The target is a protein of the polyketide cyclase/dehydrase and lipid transport family from Rhodobacterales, with the sequence: MASRILTSEWRVPGTVEEVVDVLGDAEALTDWWGDVYLSVEILKDGDEKGVGRVVAFHSRGKLPHTLRWQGEVISVQDDGWTIRASGDLEGQGVWTFAQEGDVAVARYVWTVDVERPWMRIMAPLLWPVFIANHKWAMARGEEGLRRELVRRRSG

Its site spans helix, strand and loop, and is occupied by a 64-residue minibinder that starts as: NVESMSPEAQQARLEELRRRYRLFGEPSLSPEERAELQALDPIAIRRAIFRRLAGPDGRRALQQ

This is the structural model for those sequences.
């Protein structure tokens, strides 16, 4: 059974609270993660725990085309949250956070939907490209987050 | 008992334990203080998540 799961781990100097404050600030994504996020719009507010919040994204990878998709918070855990992606990206993303000394650890598990039969055949051929693009986007995010945390601390 | 502390006291204690760890490393914390840190971190994480995801965007906008 071939895995359709991509895992990334960010390690940044700081606290999980600081990281969550930045990541949860959807409209700021274009400021610090602007290599990837071209525009962000909150379409629907979530409930008292944040479930049901919908954000529309216009994003890019290394290739010249762009993607339009939505992320919905479908559950909130004690140490993270789960989003459902739909549109040009289809899948589920799980953020989890842990504090390890002076380092905040953020893990992202992206599960790609391959529901169409022809996608199951073609996905192994294109998978290295998807992996490379995802890793690039996440690397930009980790570096951008480090800079944003420094900027927020210095005022 | 960590749960009996106010949120402000919990945050202040967490920041103090993290500061000592950052400056002097893990040996600067007693076994009891290490256990306290492990108990406070999940509470702070949950609070930050709720503050961001359920902050003014949803609840306050819907209140009449």
């Amino acid at each position: 059974m071939a895995s359709r799961i991509l895992t990334s781990e960010w390690r940044v100097p700081g606290t999980v609270e600081e990281v969550v404050d930045v990541l949860g600030d959807a409209e700021a994504l274009t400021d610090w993660w602007g290599d990837v996020y071209l525009s962000v719009e909150i379409l629907k507010d979530g409930d008292e725990k944040g479930v049901g919040r919908v954000v529309a994204f216009h994003s890019r990878g290394k290739l010249p085309h762009t993607l339009r998709w939505q992320g919905e918070v479908i559950s909130v855990q004690d140490d993270g949250w789960t989003i459902r992606a739909s549109g040009d990206l289809e899948g589920q993303g799980v953020w989890t956070f842990a504090q390890e000394g002076d380092v905040a650890v953020a893990r992202y598990v992206w599960t790609v939907d391959v529901e169409r039969p022809w996608m199951r055949i073609m996905a192994p051929l294109l998978w290295p490209v998807f992996i490379a693009n995802h890793k690039w986007a996440m690397a930009r995010g980790e570096e951008g987050l480090r800079r944003e945390l420094v900027r927020r601390r210095s005022g | 008992n960590v749960e009996s502390m106010s949120p402000e006291a919990q945050q202040a204690r967490l920041e103090e334990l993290r500061r000592r760890y950052r400056l002097f490393g893990e040996p600067s914390l007693s076994p009891e203080e290490r256990a306290e840190l492990q108990a406070l971190d999940p509470i702070a994480i949950r609070r930050a998540i709720f503050r961001r995801l359920a902050g003014p965007d949803g609840r306050r906008a819907l209140q009449q």

The target surface here is largely acidic, with Glu17, Asp21, Asp78 and Asp79 alongside the hydrophobic Val16, Val20 and Trp81. The binder meets it mainly through helix 2. All structures and binding effects described here are computed, and none is an experimental measurement. Each variant is compared with its parent, the best design up to that point.

The first variant, D41T with A54G in helix 2, is predicted to be beneficial and becomes the parent. Thr41 rests against target Gln99, which aspartate only grazed. Gly54 gives up alanine's packing against target Glu48, while the neighboring Gly55 gains a backbone hydrogen bond to target Asp47. Glycine may let the backbone settle against this loop, although the effects of the two mutations cannot be separated.

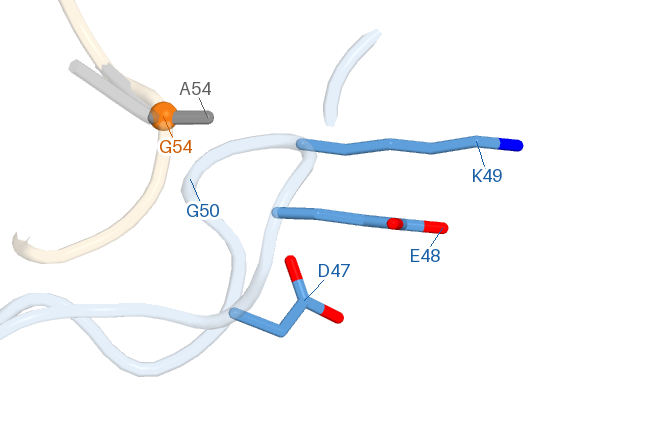
A54G beside target Asp47, Glu48, Lys49 and Gly50, with the old residue in gray, the new in orange and the target in blue. These views use one predicted model apiece and draw its polar contacts as dashes; the text goes by what most predictions agree on, which may be fewer bonds.

Combining A44Y and G54H is computed to be strongly unfavorable, and no reliable binding arrangement emerges. In the parent, Ala44 lies against target Glu17 and Gly54 skims the target loop from Asp47 to Gly50. A bulky ring at either position may hold the surfaces apart.

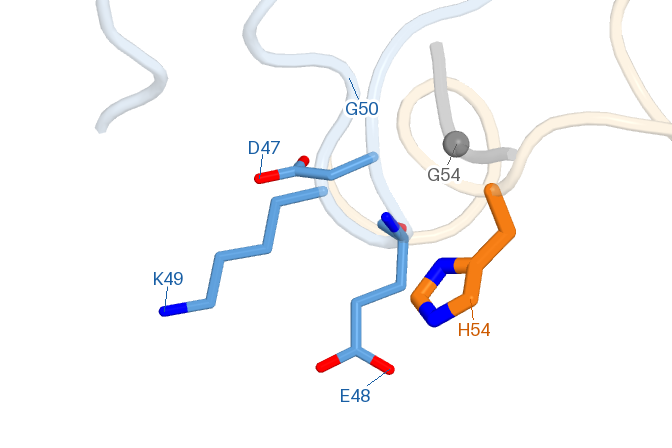
G54H overlaid on the parent's pose, beside target Asp47 to Gly50.

With R46N and I49K, computed binding goes down sharply, and the binder cannot be placed with confidence. The parent's Arg46 contacts target Asp78, while Ile49 sits among target Val20, Asp79, Gly80 and Trp81. Burying a charged lysine in this partly hydrophobic patch is a plausible cause, though it is not tested alone.

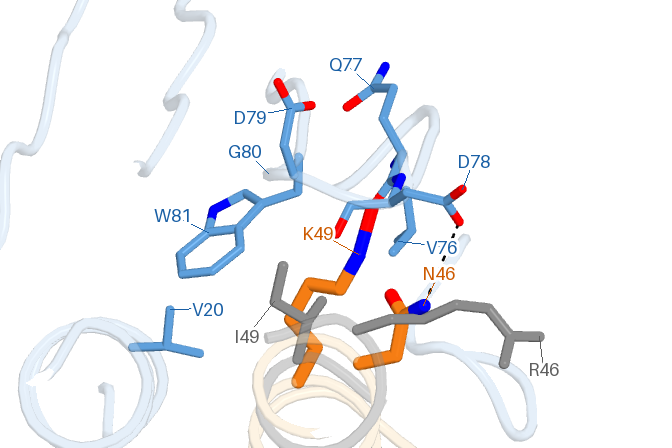
I49K and R46N with target Val20 and Val76 to Trp81.

The pair A44I and Q63R is predicted to be deleterious. Ile44 still touches target Glu17, and position 63, in helix 3, has no stable contact before or after. Among other shifts, Thr41 loses target Gln99 and Ile49 loses target Asp79, which suggests that the branched isoleucine may displace helix 2.

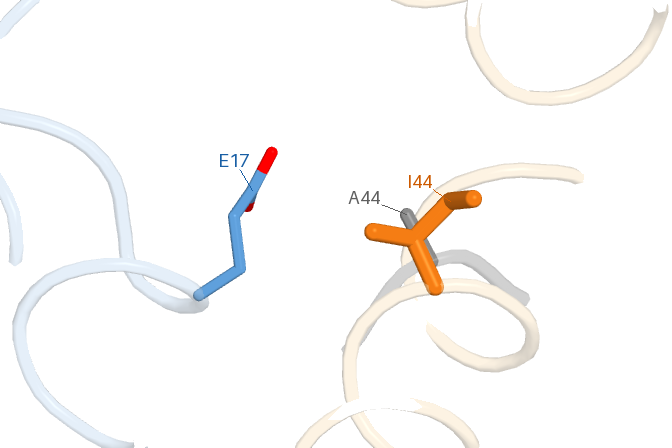
A44I next to target Glu17.

The single mutation I45L is computed to be favorable and is carried forward. In the parent, Ile45 reaches only target Val16. Leucine also packs against target Asp79 and Phe97, and a backbone hydrogen bond to target Glu17 appears. The two side chains are the same size, so the gain probably reflects shape: leucine branches farther from the backbone, which may suit both this surface and the binder's helix.

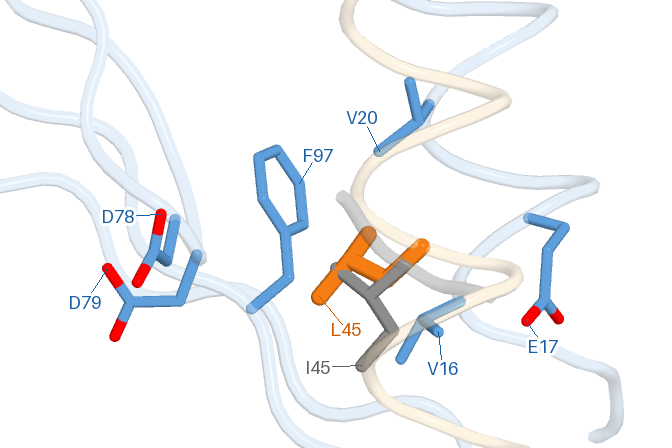
I45L among target Val16, Glu17, Val20, Asp79 and Phe97.

R51H, in helix 2, is predicted to be neutral, and the parent stands. Arg51 forms a salt bridge with target Asp21, whereas histidine makes no lasting contact. The bridge appears dispensable, perhaps because binder Arg52 pairs with the same aspartate.

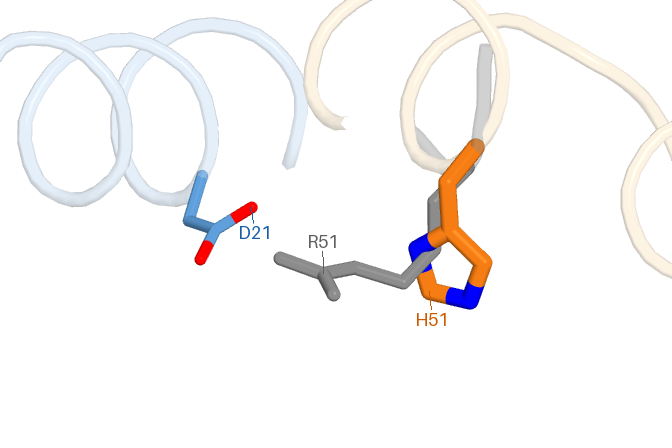
R51H near target Asp21.

Two helix 1 mutations, R18V and R22N, are together predicted to be strongly deleterious, leaving no well-defined complex. The parent's Arg18 touches target Thr15 and forms a salt bridge with target Glu17, while Arg22 meets target Asp102. Shorter, uncharged residues presumably lack both the reach and the attraction for this acidic surface, but either loss could dominate.

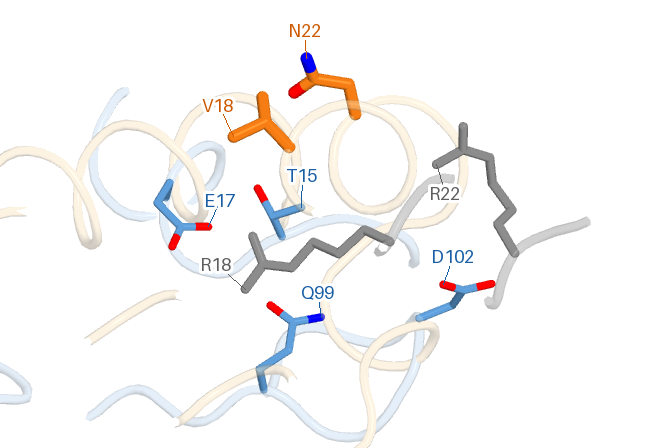
R18V and R22N overlaid on the parent's pose, with target Thr15, Glu17, Gln99 and Asp102.

With Q11K and F50L, computed binding goes up, and both mutations enter the parent. Position 11, in helix 1, stays clear of the target, and Leu50 lies against target Lys49 as phenylalanine did. Ala44 loosens its contact with target Glu17. The contacts do not explain the gain, although added positive charge could complement the acidic target from a distance.

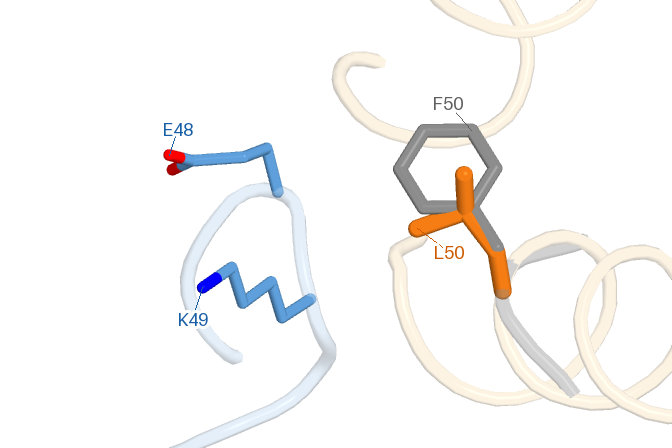
F50L beside target Glu48 and Lys49.

E15D with Q63E leaves computed binding about the same and is not retained. Neither position, in helices 1 and 3 respectively, engages the target before or after mutation.

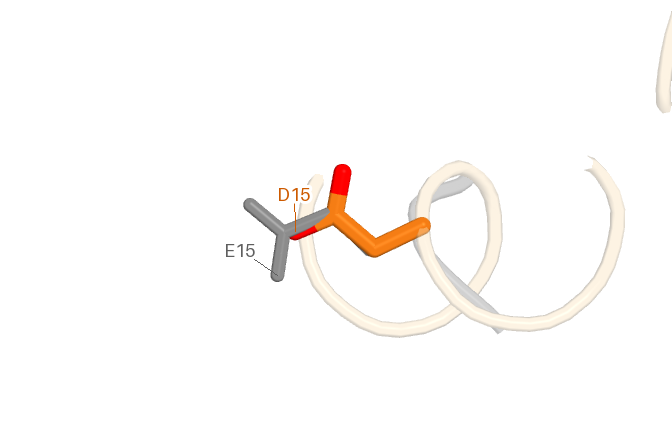
E15D, with no target residue close enough to show.

L23E is predicted to be neutral, so leucine stays. This helix 1 position makes no stable contact with either side chain. Elsewhere, the backbone hydrogen bond from Gly55 to target Asp47, not steady in the current parent, reappears without evident benefit.

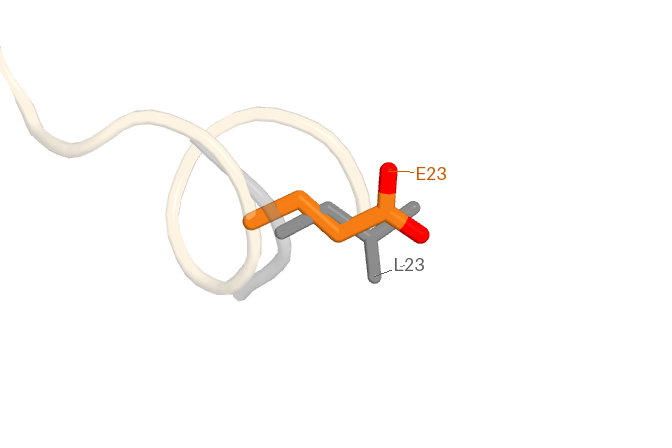
L23E, with no target residue nearby.

When E15D and L23E are combined, the predicted effect is again neutral and the parent is kept. Both side chains remain off the interface, and Gly55 again bonds to target Asp47.

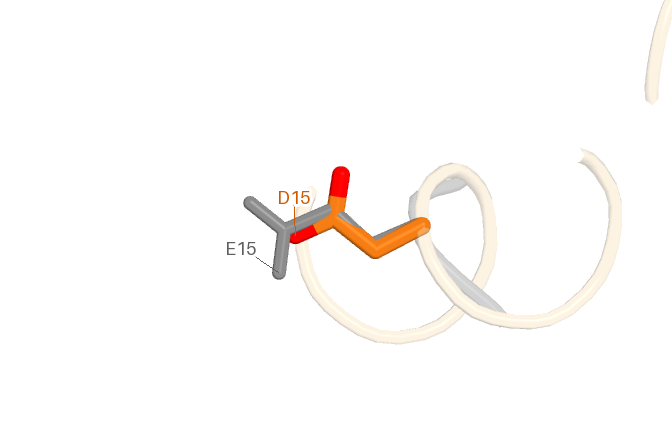
E15D in the double variant, with no target residue in range.

Q38A with D57E produces little change in computed binding and is set aside. Position 38 has no regular partner on the target. In helix 3, Asp57 rests against target Glu48, and glutamate keeps a negative charge near that acid, with no apparent net cost.

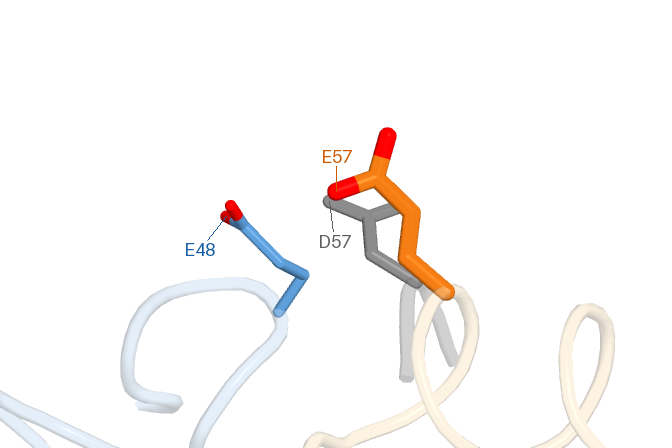
D57E near target Glu48.

The variant carrying R46L and P56A is computed to be neutral and is not adopted. Leucine contacts target Asp78 as arginine did, suggesting that position 46 does not need a charge. Ala56 loses only proline's glancing contact with target Asp45.

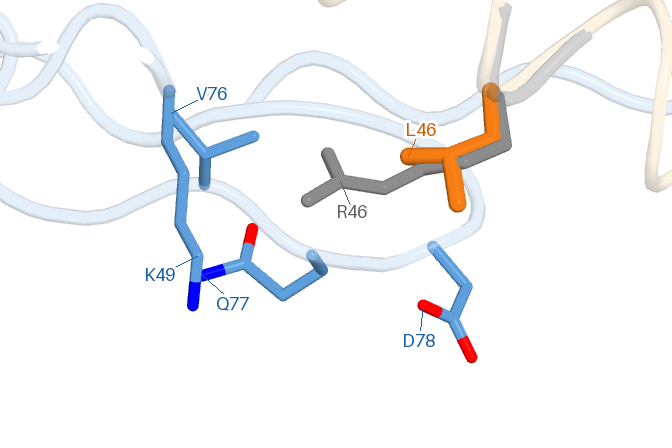
R46L with target Lys49, Val76, Gln77 and Asp78.

L14N together with A44S is computed to be highly unfavorable, and the binder's placement becomes uncertain. Both parent residues only brush target Glu17, so direct contacts explain little. Asparagine and serine are more polar and less helix-favoring than leucine and alanine, and may unsettle the binder's own fold.

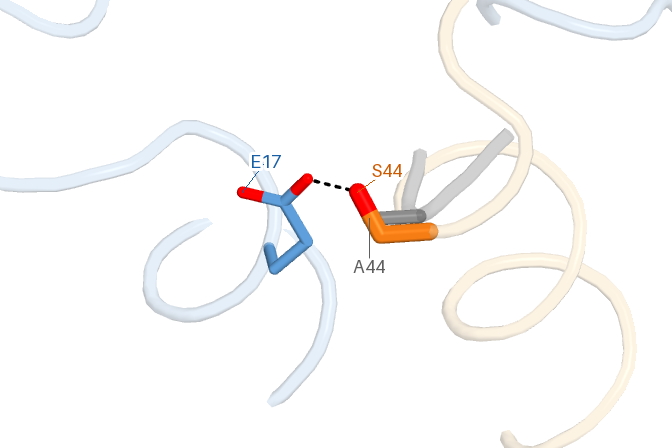
A44S next to target Glu17.

On its own, Q38A is predicted to be neutral, and glutamine remains. This agrees with the lack of stable target contact for either residue at this helix 2 position.

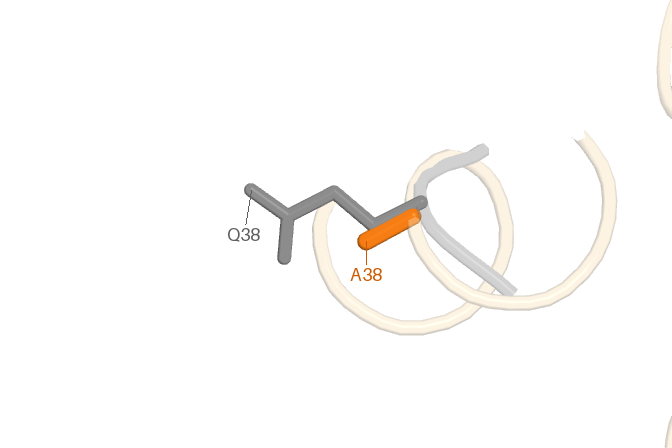
Q38A, with no target residue close by.

After R46G and L50F, computed binding is essentially unchanged, as is the parent. Glycine retains only a marginal contact with target Asp78, while the restored Phe50 touches target Glu48 and Lys49, and Gly55 bonds to target Asp47. Both positions seem tolerant, although opposing effects could cancel.

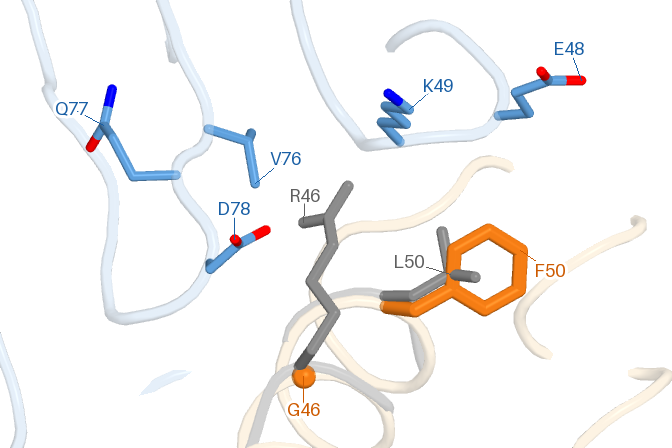
L50F and R46G with target Glu48, Lys49 and Val76 to Asp78.

R51Q is computed to be neutral and is not carried forward. Like histidine, glutamine gives up the salt bridge to target Asp21, supporting the inference that this ion pair adds little.

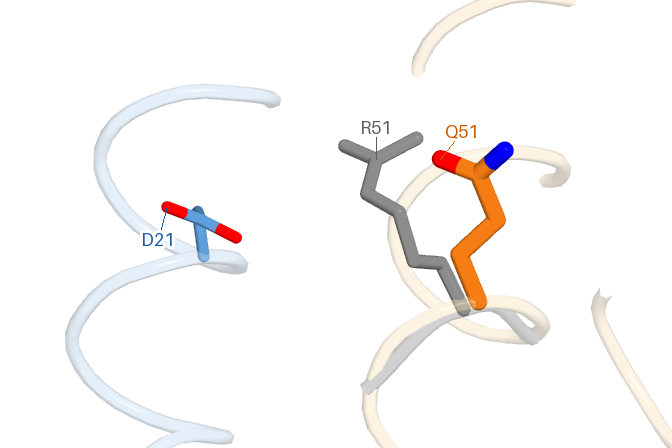
R51Q near target Asp21.

With L14K and Y21F, computed binding goes down steeply, and no dependable complex is modelled. In the parent, Leu14 grazes target Glu17 and Tyr21 lies against the target loop at Gly101 and Asp102. Lysine may disrupt hydrophobic packing within the binder, which would fit the earlier variant containing L14N, but loss of the tyrosine hydroxyl may also matter.

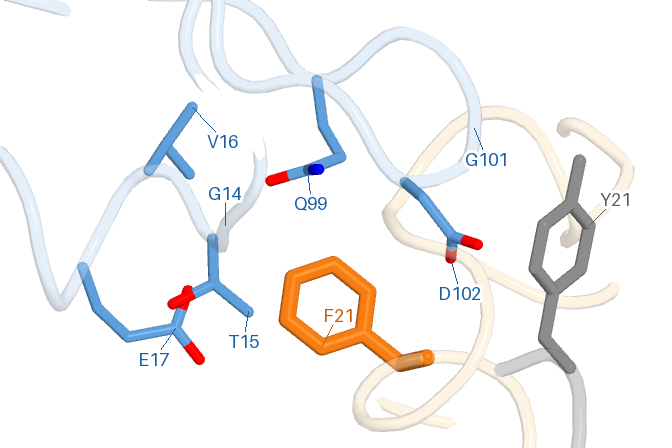
Y21F overlaid on the parent's pose, with target residues including Glu17, Gln99, Gly101 and Asp102.

A44H is predicted to be deleterious and is discarded. Histidine presses against target Glu17, which alanine scarcely reaches, so more contact is no advantage here. This isolated mutation suggests that bulk at position 44 is costly, consistent with the tyrosine and isoleucine variants.

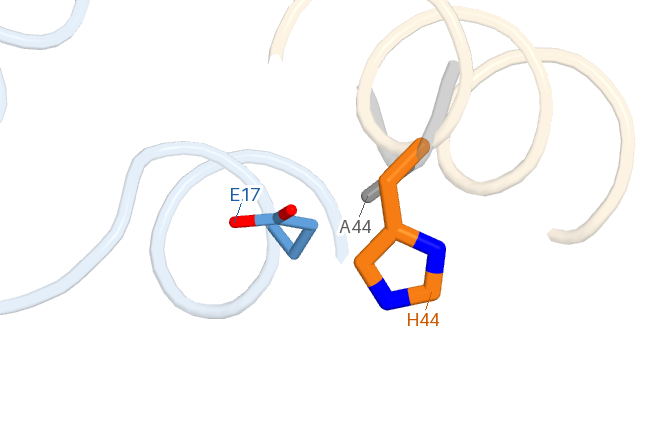
A44H next to target Glu17.

The best design carries Q11K, D41T, I45L, F50L and A54G. It has a confidently modelled interface and is computed to be far more favorable than the start. Its sequence is: NVESMSPEAQKARLEELRRRYRLFGEPSLSPEERAELQALTPIALRRAILRRLGGPDGRRALQQ

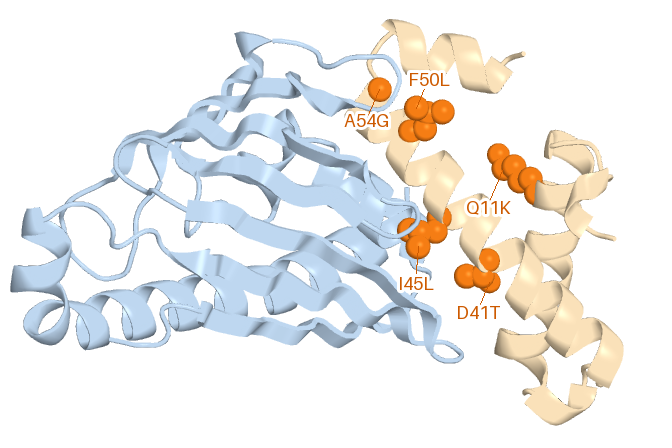
The final complex, with the target in pale blue, the binder in pale orange and side chains that differ from the start as orange spheres.

The predictions favor a binder whose helix 2 presents a hydrophobic face: Leu45 against target Val16 and Phe97, Ala48 and Ile49 against target Val20, and Ile49 and Leu53 against target Trp81. Leucine at position 45 is the only improvement traced to a single mutation. Around this face, Arg18 and Arg52 pair with target Glu17 and Asp21 respectively, and Tyr21 covers the target loop at Gly101. Thr41 and Gly54 are favored as a pair, as are Lys11 and Leu50, while alanine is preferred at position 44. Binder positions 46 and 51 tolerate several replacements despite touching the target.

The predictions disfavor bulk at binder position 44. On the weaker evidence of paired mutations, they also argue against a large residue at 54, a charge at 49, a polar residue at 14, and removing both Arg18 and Arg22.